# Fitting a minibinder to a helix of a bacterial DinB protein

A phenylalanine sits on one helix of this bacterial DinB family protein, with an alanine, a valine, a proline and a second phenylalanine close by. Acidic residues flank this greasy patch, and a lysine and an arginine lie farther along the helix.

The target sequence: MRPADVILLNAREVRRRSEIAWRGIPADSLQWKPDPAARSAIEMVRHVLEGEYLYMQMAKERRSVSEDRSPFAGRPFVSVDDELAFAVPFRKEFERMVGSFADDDFESIVIDRSDVGYKRQLGDFLLRAIYHEAVHCGQLLGYLRTIGVARPNVWD

The 63-residue starting binder: PKYKSEYLTEASQEIVREAFKEILREAVASGNREEAIASVKKDFYEVFGDDGAFNKMLAEVER

In silico complex, binder last:
């Protein structure tokens, strides 16, 4: 497999499992959060989807970008399906962008986030976007356990 | 459609349609355009359930 194929495989399988977890949130628990400073369950879903969009913009620019370029903010929270429907074209562009890089690009291109204390090779940076989603999937499963909801199986 | 997108606000739907139009421009310009266009059409249908709107958008992009 080429590097882009491995990244896309990981992105697809992590998203498939995230969606299983997200669809397991009861409709009356979408706004649940463990404390006032935490994201609610549905805010966490949007945070993951918006996060991928921002990682994509930074990969295209090879640097930090302003979050005010995000189309995700300010929209009412309704359902997981609404969040996923909104994200469809942005997710599709993320996949196209990953597939557009030459094999050597993943090592040779540097994403410069020195303004927030790091630089990363493109391949590592894109894998970090997927890692970010997986971390939040684990946090969400923790929410579901805390509220006493049967946790979806994400290990198939 | 796979999603229940009819609950998206009109403003949100416009943002999504603009994003699809950009992706479709890239698909039309790609070396694998027929496959790429079909893939965009499938995703557009899963959100909007409207092949007529997609065909209009494709015609506009190909001008």
């Amino acid at each position: 497999m080429r590097p882009a194929d491995v990244i896309l495989l990981n992105a697809r399988e992590v998203r498939r499992r995230s969606e299983i977890a997200w669809r397991g949130i009861p409709a009356d628990s979408l706004q649940w959060k463990p404390d006032p400073a935490a994201r609610s369950a549905i805010e966490m879903v949007r945070h993951v989807l918006e996060g991928e969009y921002l990682y994509m913009q930074m990969a295209k620019e090879r640097r930090s970008v302003s979050e005010d370029r995000s189309p995700f903010a300010g929209r009412p929270f309704v359902s997981v399906d609404d969040e996923l429907a909104f994200a469809v074209p942005f997710r599709k562009e993320f996949e196209r962008m990953v597939g557009s890089f030459a094999d050597d690009d993943f090592e040779s291109i540097v994403i410069d986030r020195s303004d927030v204390g790091y630089k990363r090779q493109l391949g590592d940076f894109l894998l970090r976007a997927i890692y970010h989603e997986a971390v939040h999937c684990g946090q969400l499963l923790g929410y579901l356990r805390t509220i006493g909801v049967a946790r979806p199986n994400v290990w198939d | 459609p796979k999603y229940k997108s009819e609950y998206l606000t009109e403003a949100s739907q416009e943002i999504v349609r603009e994003a699809f139009k950009e992706i479709l421009r890239e698909a039309v310009a790609s070396g694998n355009r027929e496959e790429a266009i079909a893939s965009v059409k499938k995703d557009f249908y899963e959100v909007f359930g409207d092949d007529g709107a997609f065909n209009k958008m494709l015609a506009e992009v190909e001008r």

All structures and outcomes here are computed, and no experiment backs what is said about binding. Each step makes one or more replacements in the incumbent, the best design so far.

## The helical face and its edges

What do three tyrosines, L8Y, S39Y and D43Y, do to the starting design? The binder's L8 rests on the target's D82 and F86, S39 hydrogen-bonds to the target's K92, and D43 salt-bridges to that lysine while touching V88. The step is predicted to impair binding severely. The binder docks differently, with Y39 and Y43 around the target's P3 and Y8 making no lasting contact. Losing both polar partners of K92 may be what dislodges it.

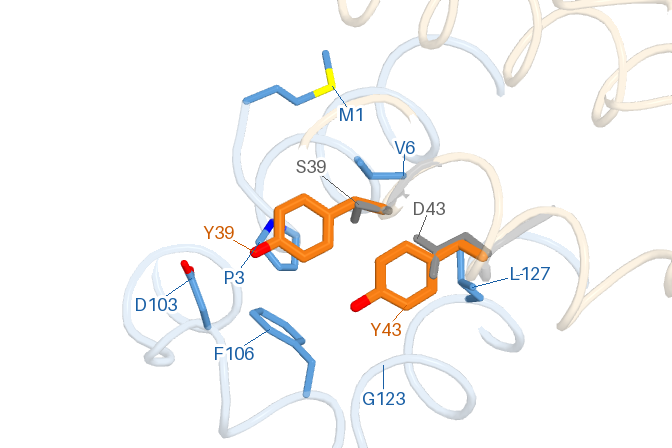
D43Y and S39Y near the target's P3, V6, G123 and L127, with the old binder laid onto the new pose, old side chains gray, new ones orange and target residues blue. These views use one predicted model apiece and draw its polar contacts as dashes; the description keeps to bonds found in a majority of the models.

How about S5T, I15L and F20V? S5 has no steady partner, I15 leans on the target's F86, and F20 covers its V88 and P89. Predicted binding is greatly impaired. The pose shifts: L15 reaches the target's R75 as well as F86, T5 stays free, and V20 only grazes P89. Valine is probably too small to stand in for the ring.

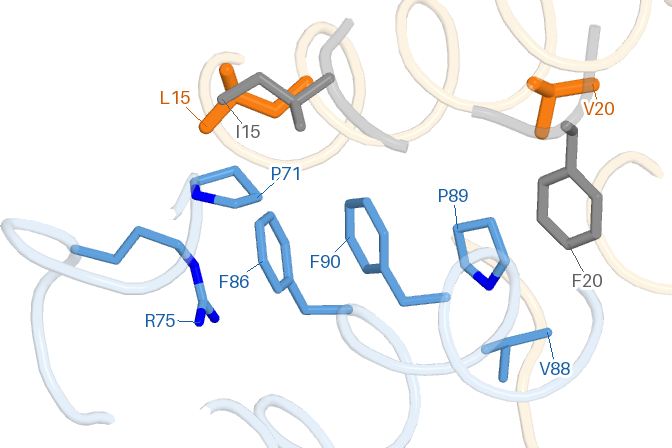
I15L and F20V beside the target's R75, F86, V88 and P89.

Can the binder take Y3F, I23F and E26D? Y3 lies on the target's L84, A85 and V88, I23 on its P89, K92 and E93, and E26 pairs with its R96. A large loss of binding is predicted. In a shifted pose, F3 lets go of L84, F23 trades K92 for F90, and D26 pairs with the target's K60. The bulkier residue at 23 may push the helix out of place.

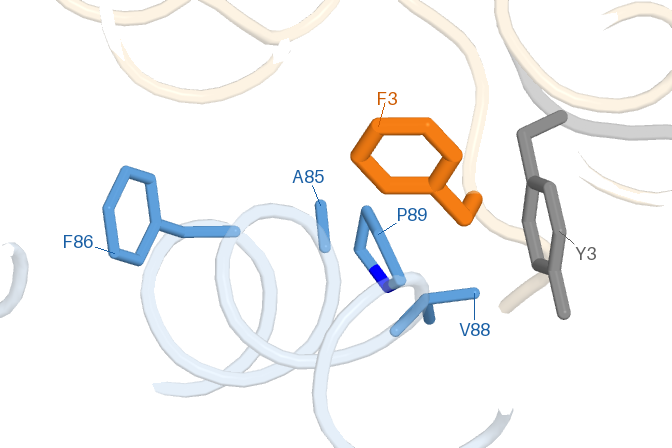
Y3F by the target's A85 and V88, with the old binder laid onto the new pose.

What if I23F comes with L8M and D43E? The original residues touch the target's P89, K92 and E93 (I23), D82 and F86 (L8), and V88 and K92 (D43). This too is predicted to impair binding heavily. The binder slides, M8 settles on A85 and F86, F23 and E43 turn to the target's R96, and Y3 loses its contacts. Suspicion of F23 grows, though it never appears alone.

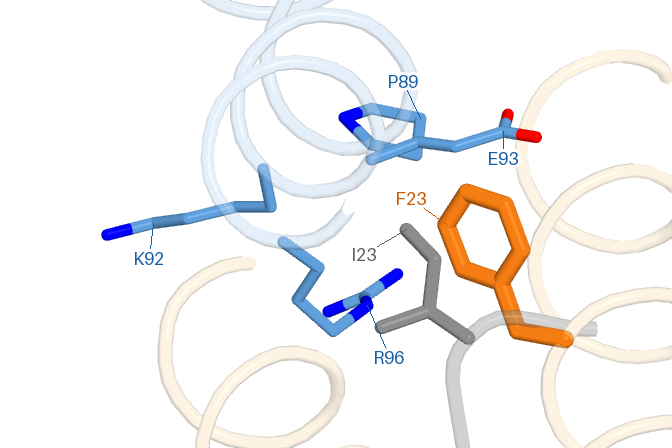
I23F among the target's P89, K92, E93 and R96.

Where do Y3N, T9L and D43Y lead? Y3 covers the target's L84, A85 and V88, T9 touches its P76, and D43 holds its K92. Modelled binding is far weaker, and no reliable pose emerges. Giving up an aromatic contact and a salt bridge together is a plausible cause.

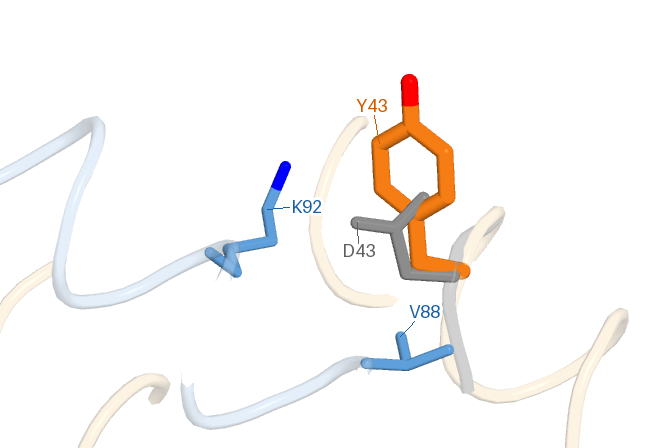
D43Y near the target's V88 and K92, with the variant laid onto the earlier design's pose.

## The first helix along F86 and P89

How does the first helix respond to I15T, A19E and I23Y? These positions meet the target's F86, its P89 and F90, and its P89, K92 and E93, respectively. Binding is predicted to suffer badly, and the binder cannot be placed with confidence. Polar groups, especially a charge at 19, probably sit poorly on this nonpolar surface.

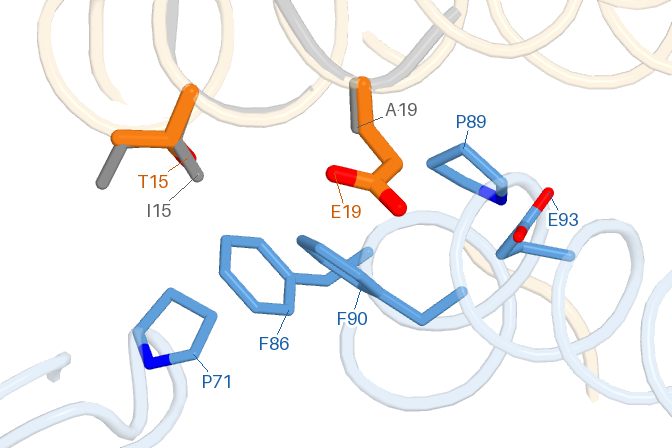
I15T and A19E by the target's F86, P89 and F90, with the variant laid onto the earlier design's pose.

And Y7F, I15V and I23L? Y7 brushes the target's D82, I15 touches its F86, and I23 spans its P89, K92 and E93. The trio is predicted to improve binding and becomes the incumbent. F7 finds the target's V78, V15 meets both F86 and F90, and L23 keeps the same neighbours. The binder's V47 also gains the target's A85. A snugger nonpolar fit seems likely, but no single replacement can claim the credit.

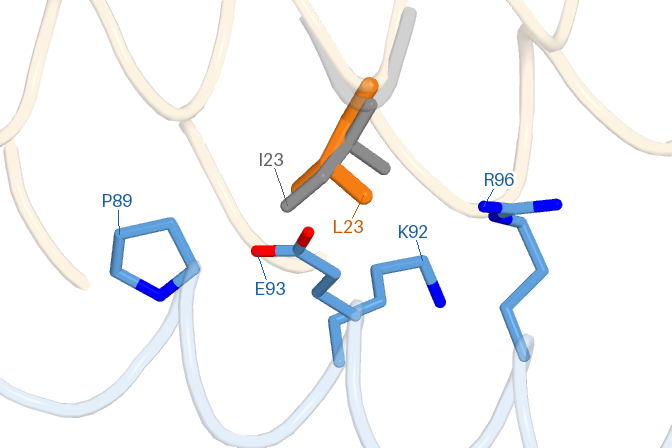
I23L against the target's P89, K92, E93 and R96.

What comes of V15A, V16Y and S39D? V15 contacts the target's F86 and F90, V16 its F86 and P89, and S39 hydrogen-bonds to its K92. Predicted binding falls sharply, with no trustworthy pose. Shrinking one valine while enlarging its neighbour may spoil the fit around F86.

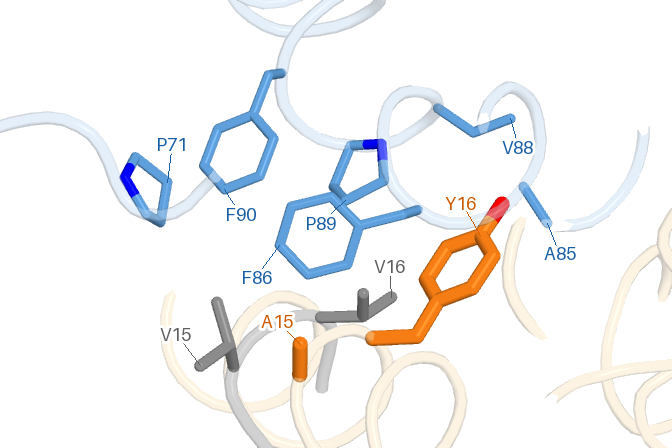
V16Y and V15A near the target's F86, P89 and F90.

Is there room for Y3E, S12T and F20I? Y3 lies on the target's L84, A85 and V88, S12 hydrogen-bonds to its R75 beside F86, and F20 covers its V88 and P89. The step is predicted to impair binding greatly, leaving the pose uncertain. Removing two rings from the greasy patch could account for it.

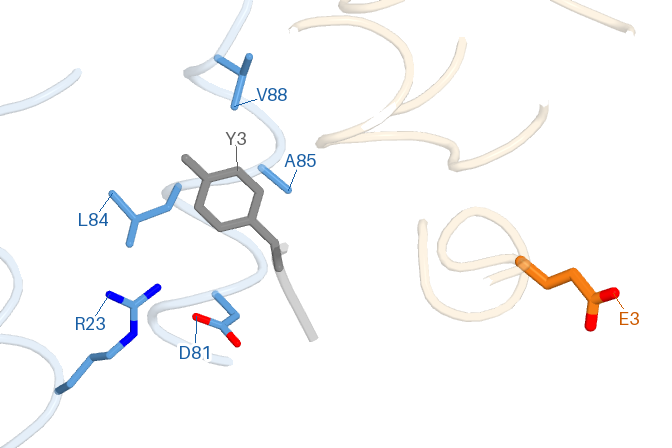
Y3E near the target's D81, L84, A85 and V88, with the variant laid onto the earlier design's pose.

## The binder's N-terminal loop and the charged flanks

What happens with Y3K, V40E and D43W? Y3 still rests on the target's L84, A85 and V88, while V40 grazes its K92 and D43 salt-bridges to it. Binding is predicted to weaken. E40 pairs with the target's K92 and R96, but K3 has no steady partner, W43 merely lies against K92, and the binder's F20 and V47 each lose a contact. The new salt bridges apparently fail to repay these losses.

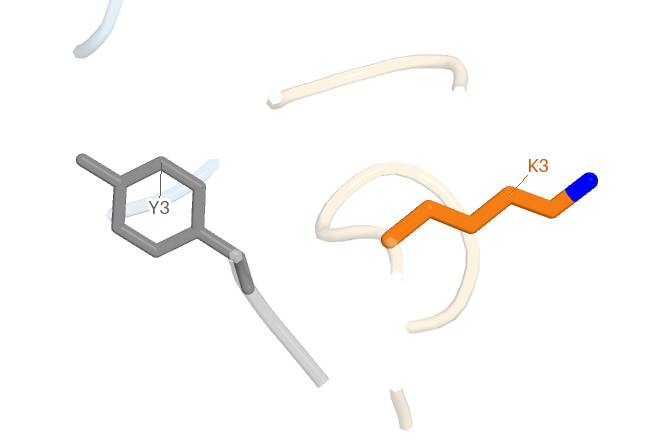
Y3K, with the old binder laid onto the new pose and no target residue close enough to draw.

Does K4L matter, when K4 has no lasting contact with the target? It is predicted to improve binding, and the incumbent takes it on. L4 only skims the target's A85 and V88. The loop rearranges, so that F7 meets the target's D81 and L8 its A85, while Y3 comes away. These contacts do not clearly explain the gain.

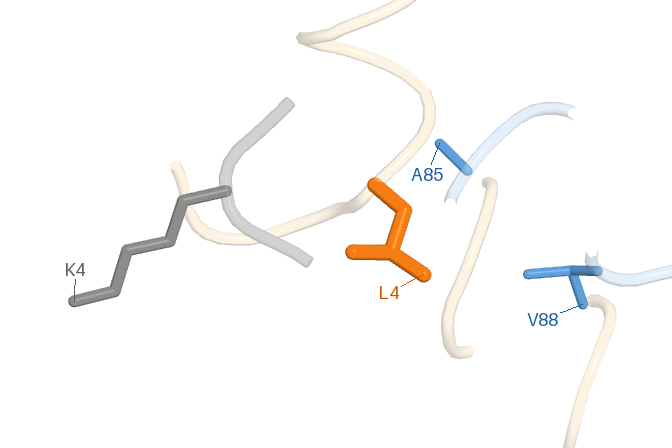
K4L beside the target's A85 and V88, with the old binder laid onto the new pose.

What about F7T, V15I and S30D? F7 sits on the target's D81, V15 on its F86, and S30 just reaches its R96. The prediction is impaired binding. T7 hydrogen-bonds to the target's D82, I15 stays on F86, and D30 pairs with R96. The contacts leave the loss unexplained, though exposed polar pairs often earn little because water competes for them.

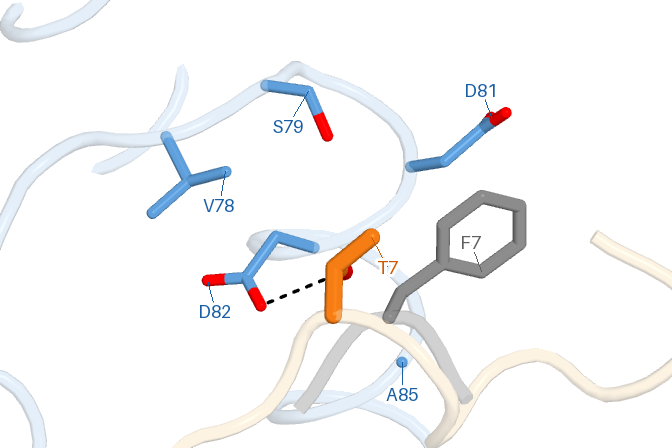
F7T near the target's V78, D81, D82 and A85.

How do L23N, E26W and D43E fare? L23 spans the target's P89, K92 and E93, E26 sits near the like-charged E93, and D43 pairs with K92. Together they are predicted to impair binding. N23 and W26 turn to the target's R96, and E43 moves its salt bridge there. With the S39 hydrogen bond also gone, K92 loses its polar partners, which may matter as much as losing the leucine.

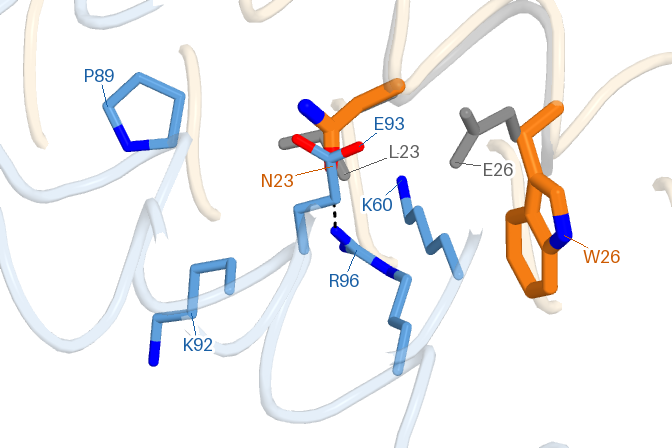
L23N and E26W near the target's P89, K92, E93 and R96.

What follows from F7H, V16L and S39W? F7 touches the target's D81, V16 its F86 and P89, and S39 bonds to its K92. Computed binding is much poorer. The pose shifts, H7 makes only glancing contacts, W39 lies on the target's R96, and L16 swaps P89 for F90. The binder's A19 and L23 leave P89 too, suggesting that position 16 has little spare room.

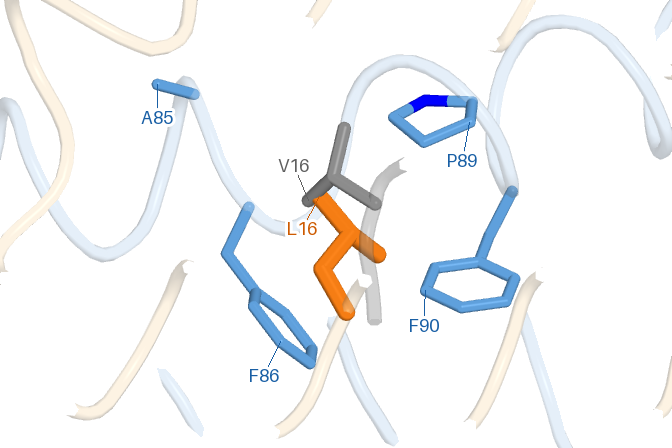
V16L by the target's F86, P89 and F90.

Do L8W, A27Q and A36R suit the site? L8 rests on the target's A85 and F86, and both alanines graze its R96. They are predicted to impair binding markedly. W8 keeps those partners and hydrogen-bonds to the target's D82, Q27 touches R96, and R36 finds nothing steady. The binder's S12 loses the target's R75 and F86, perhaps crowded out by the tryptophan.

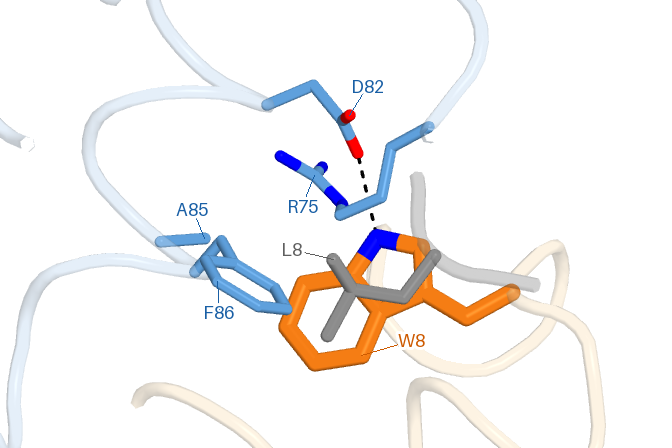
L8W among the target's R75, D82, A85 and F86, with the old binder laid onto the new pose.

## The second helix opposite K92 and R96

What is the effect of S39D, K41H and A53E? S39 hydrogen-bonds to the target's K92, while K41 and A53 have no regular contact. Predicted binding improves, making this the incumbent. D39 salt-bridges to both K92 and R96, and D43 regains the target's V88. H41 and E53 stay off the interface, so the aspartate is the likeliest contributor. Its earlier poor showing may reflect the accompanying V15A and V16Y.

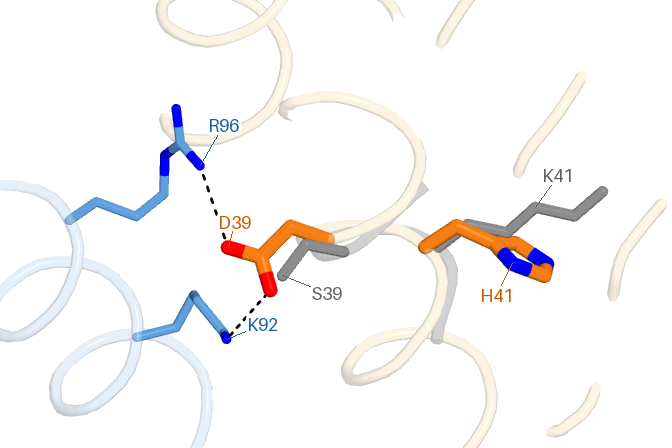
S39D and K41H, with the target's K92 and R96.

Can threonine take over in D39T, where aspartate pairs with the target's K92 and R96? The replacement is predicted to impair binding. T39 makes no steady contact, and D43 slips off the target's V88. This supports a role for the negative charge.

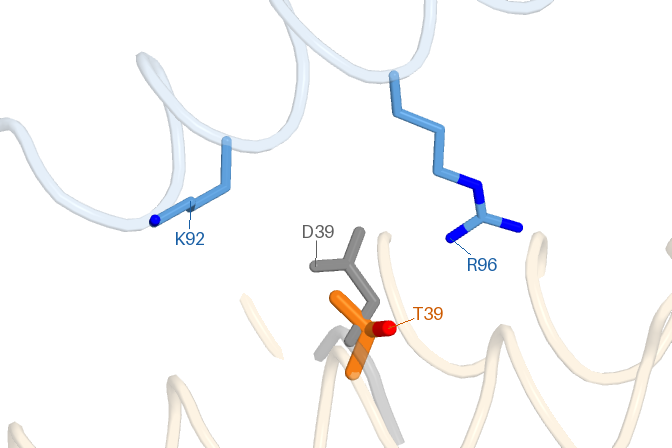
D39T opposite the target's K92 and R96.

What of D39E, which lengthens the acid bridging the target's K92 and R96? Binding is again predicted to weaken. E39 holds neither partner, and D43 again loses V88. Charge alone seems insufficient, and aspartate's shorter reach probably positions it better.

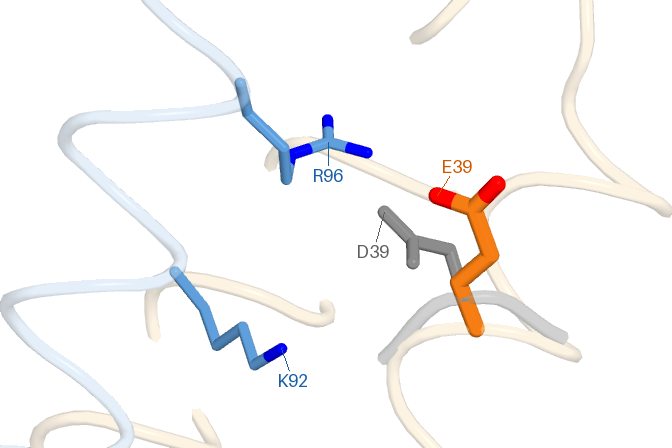
D39E opposite the target's K92 and R96.

## What this target wants

The best design carries K4L, Y7F, I15V, I23L, S39D, K41H and A53E. It has a confidently modelled interface and is predicted to bind far better than the start.

Its sequence: PKYLSEFLTEASQEVVREAFKELLREAVASGNREEAIADVHKDFYEVFGDDGEFNKMLAEVER

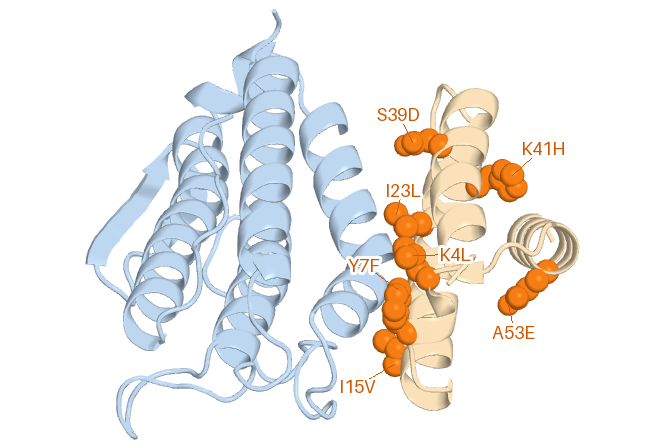
The final complex, with the target pale blue, the binder pale orange and the side chains that differ from the start as orange spheres.

The predictions favor a close-fitting nonpolar stripe over the target's F86, P89 and F90: leucine at binder positions 8 and 23, valine at 15 and 16, alanine at 19 and phenylalanine at 20. The binder's S12 supplies a hydrogen bond to the target's R75, V47 covers its V88, and the loop does best with nonpolar L4 and F7.

Opposite the target's K92 and R96, the predictions favor aspartates at binder positions 39 and 43, with the clearest evidence at 39, where neither threonine nor glutamate substitutes. Designs fare poorly with large rings at 8, 16, 23, 39 or 43, polar residues in the stripe, or a smaller side chain at 20. Those replacements all come in groups, so each warning is tentative.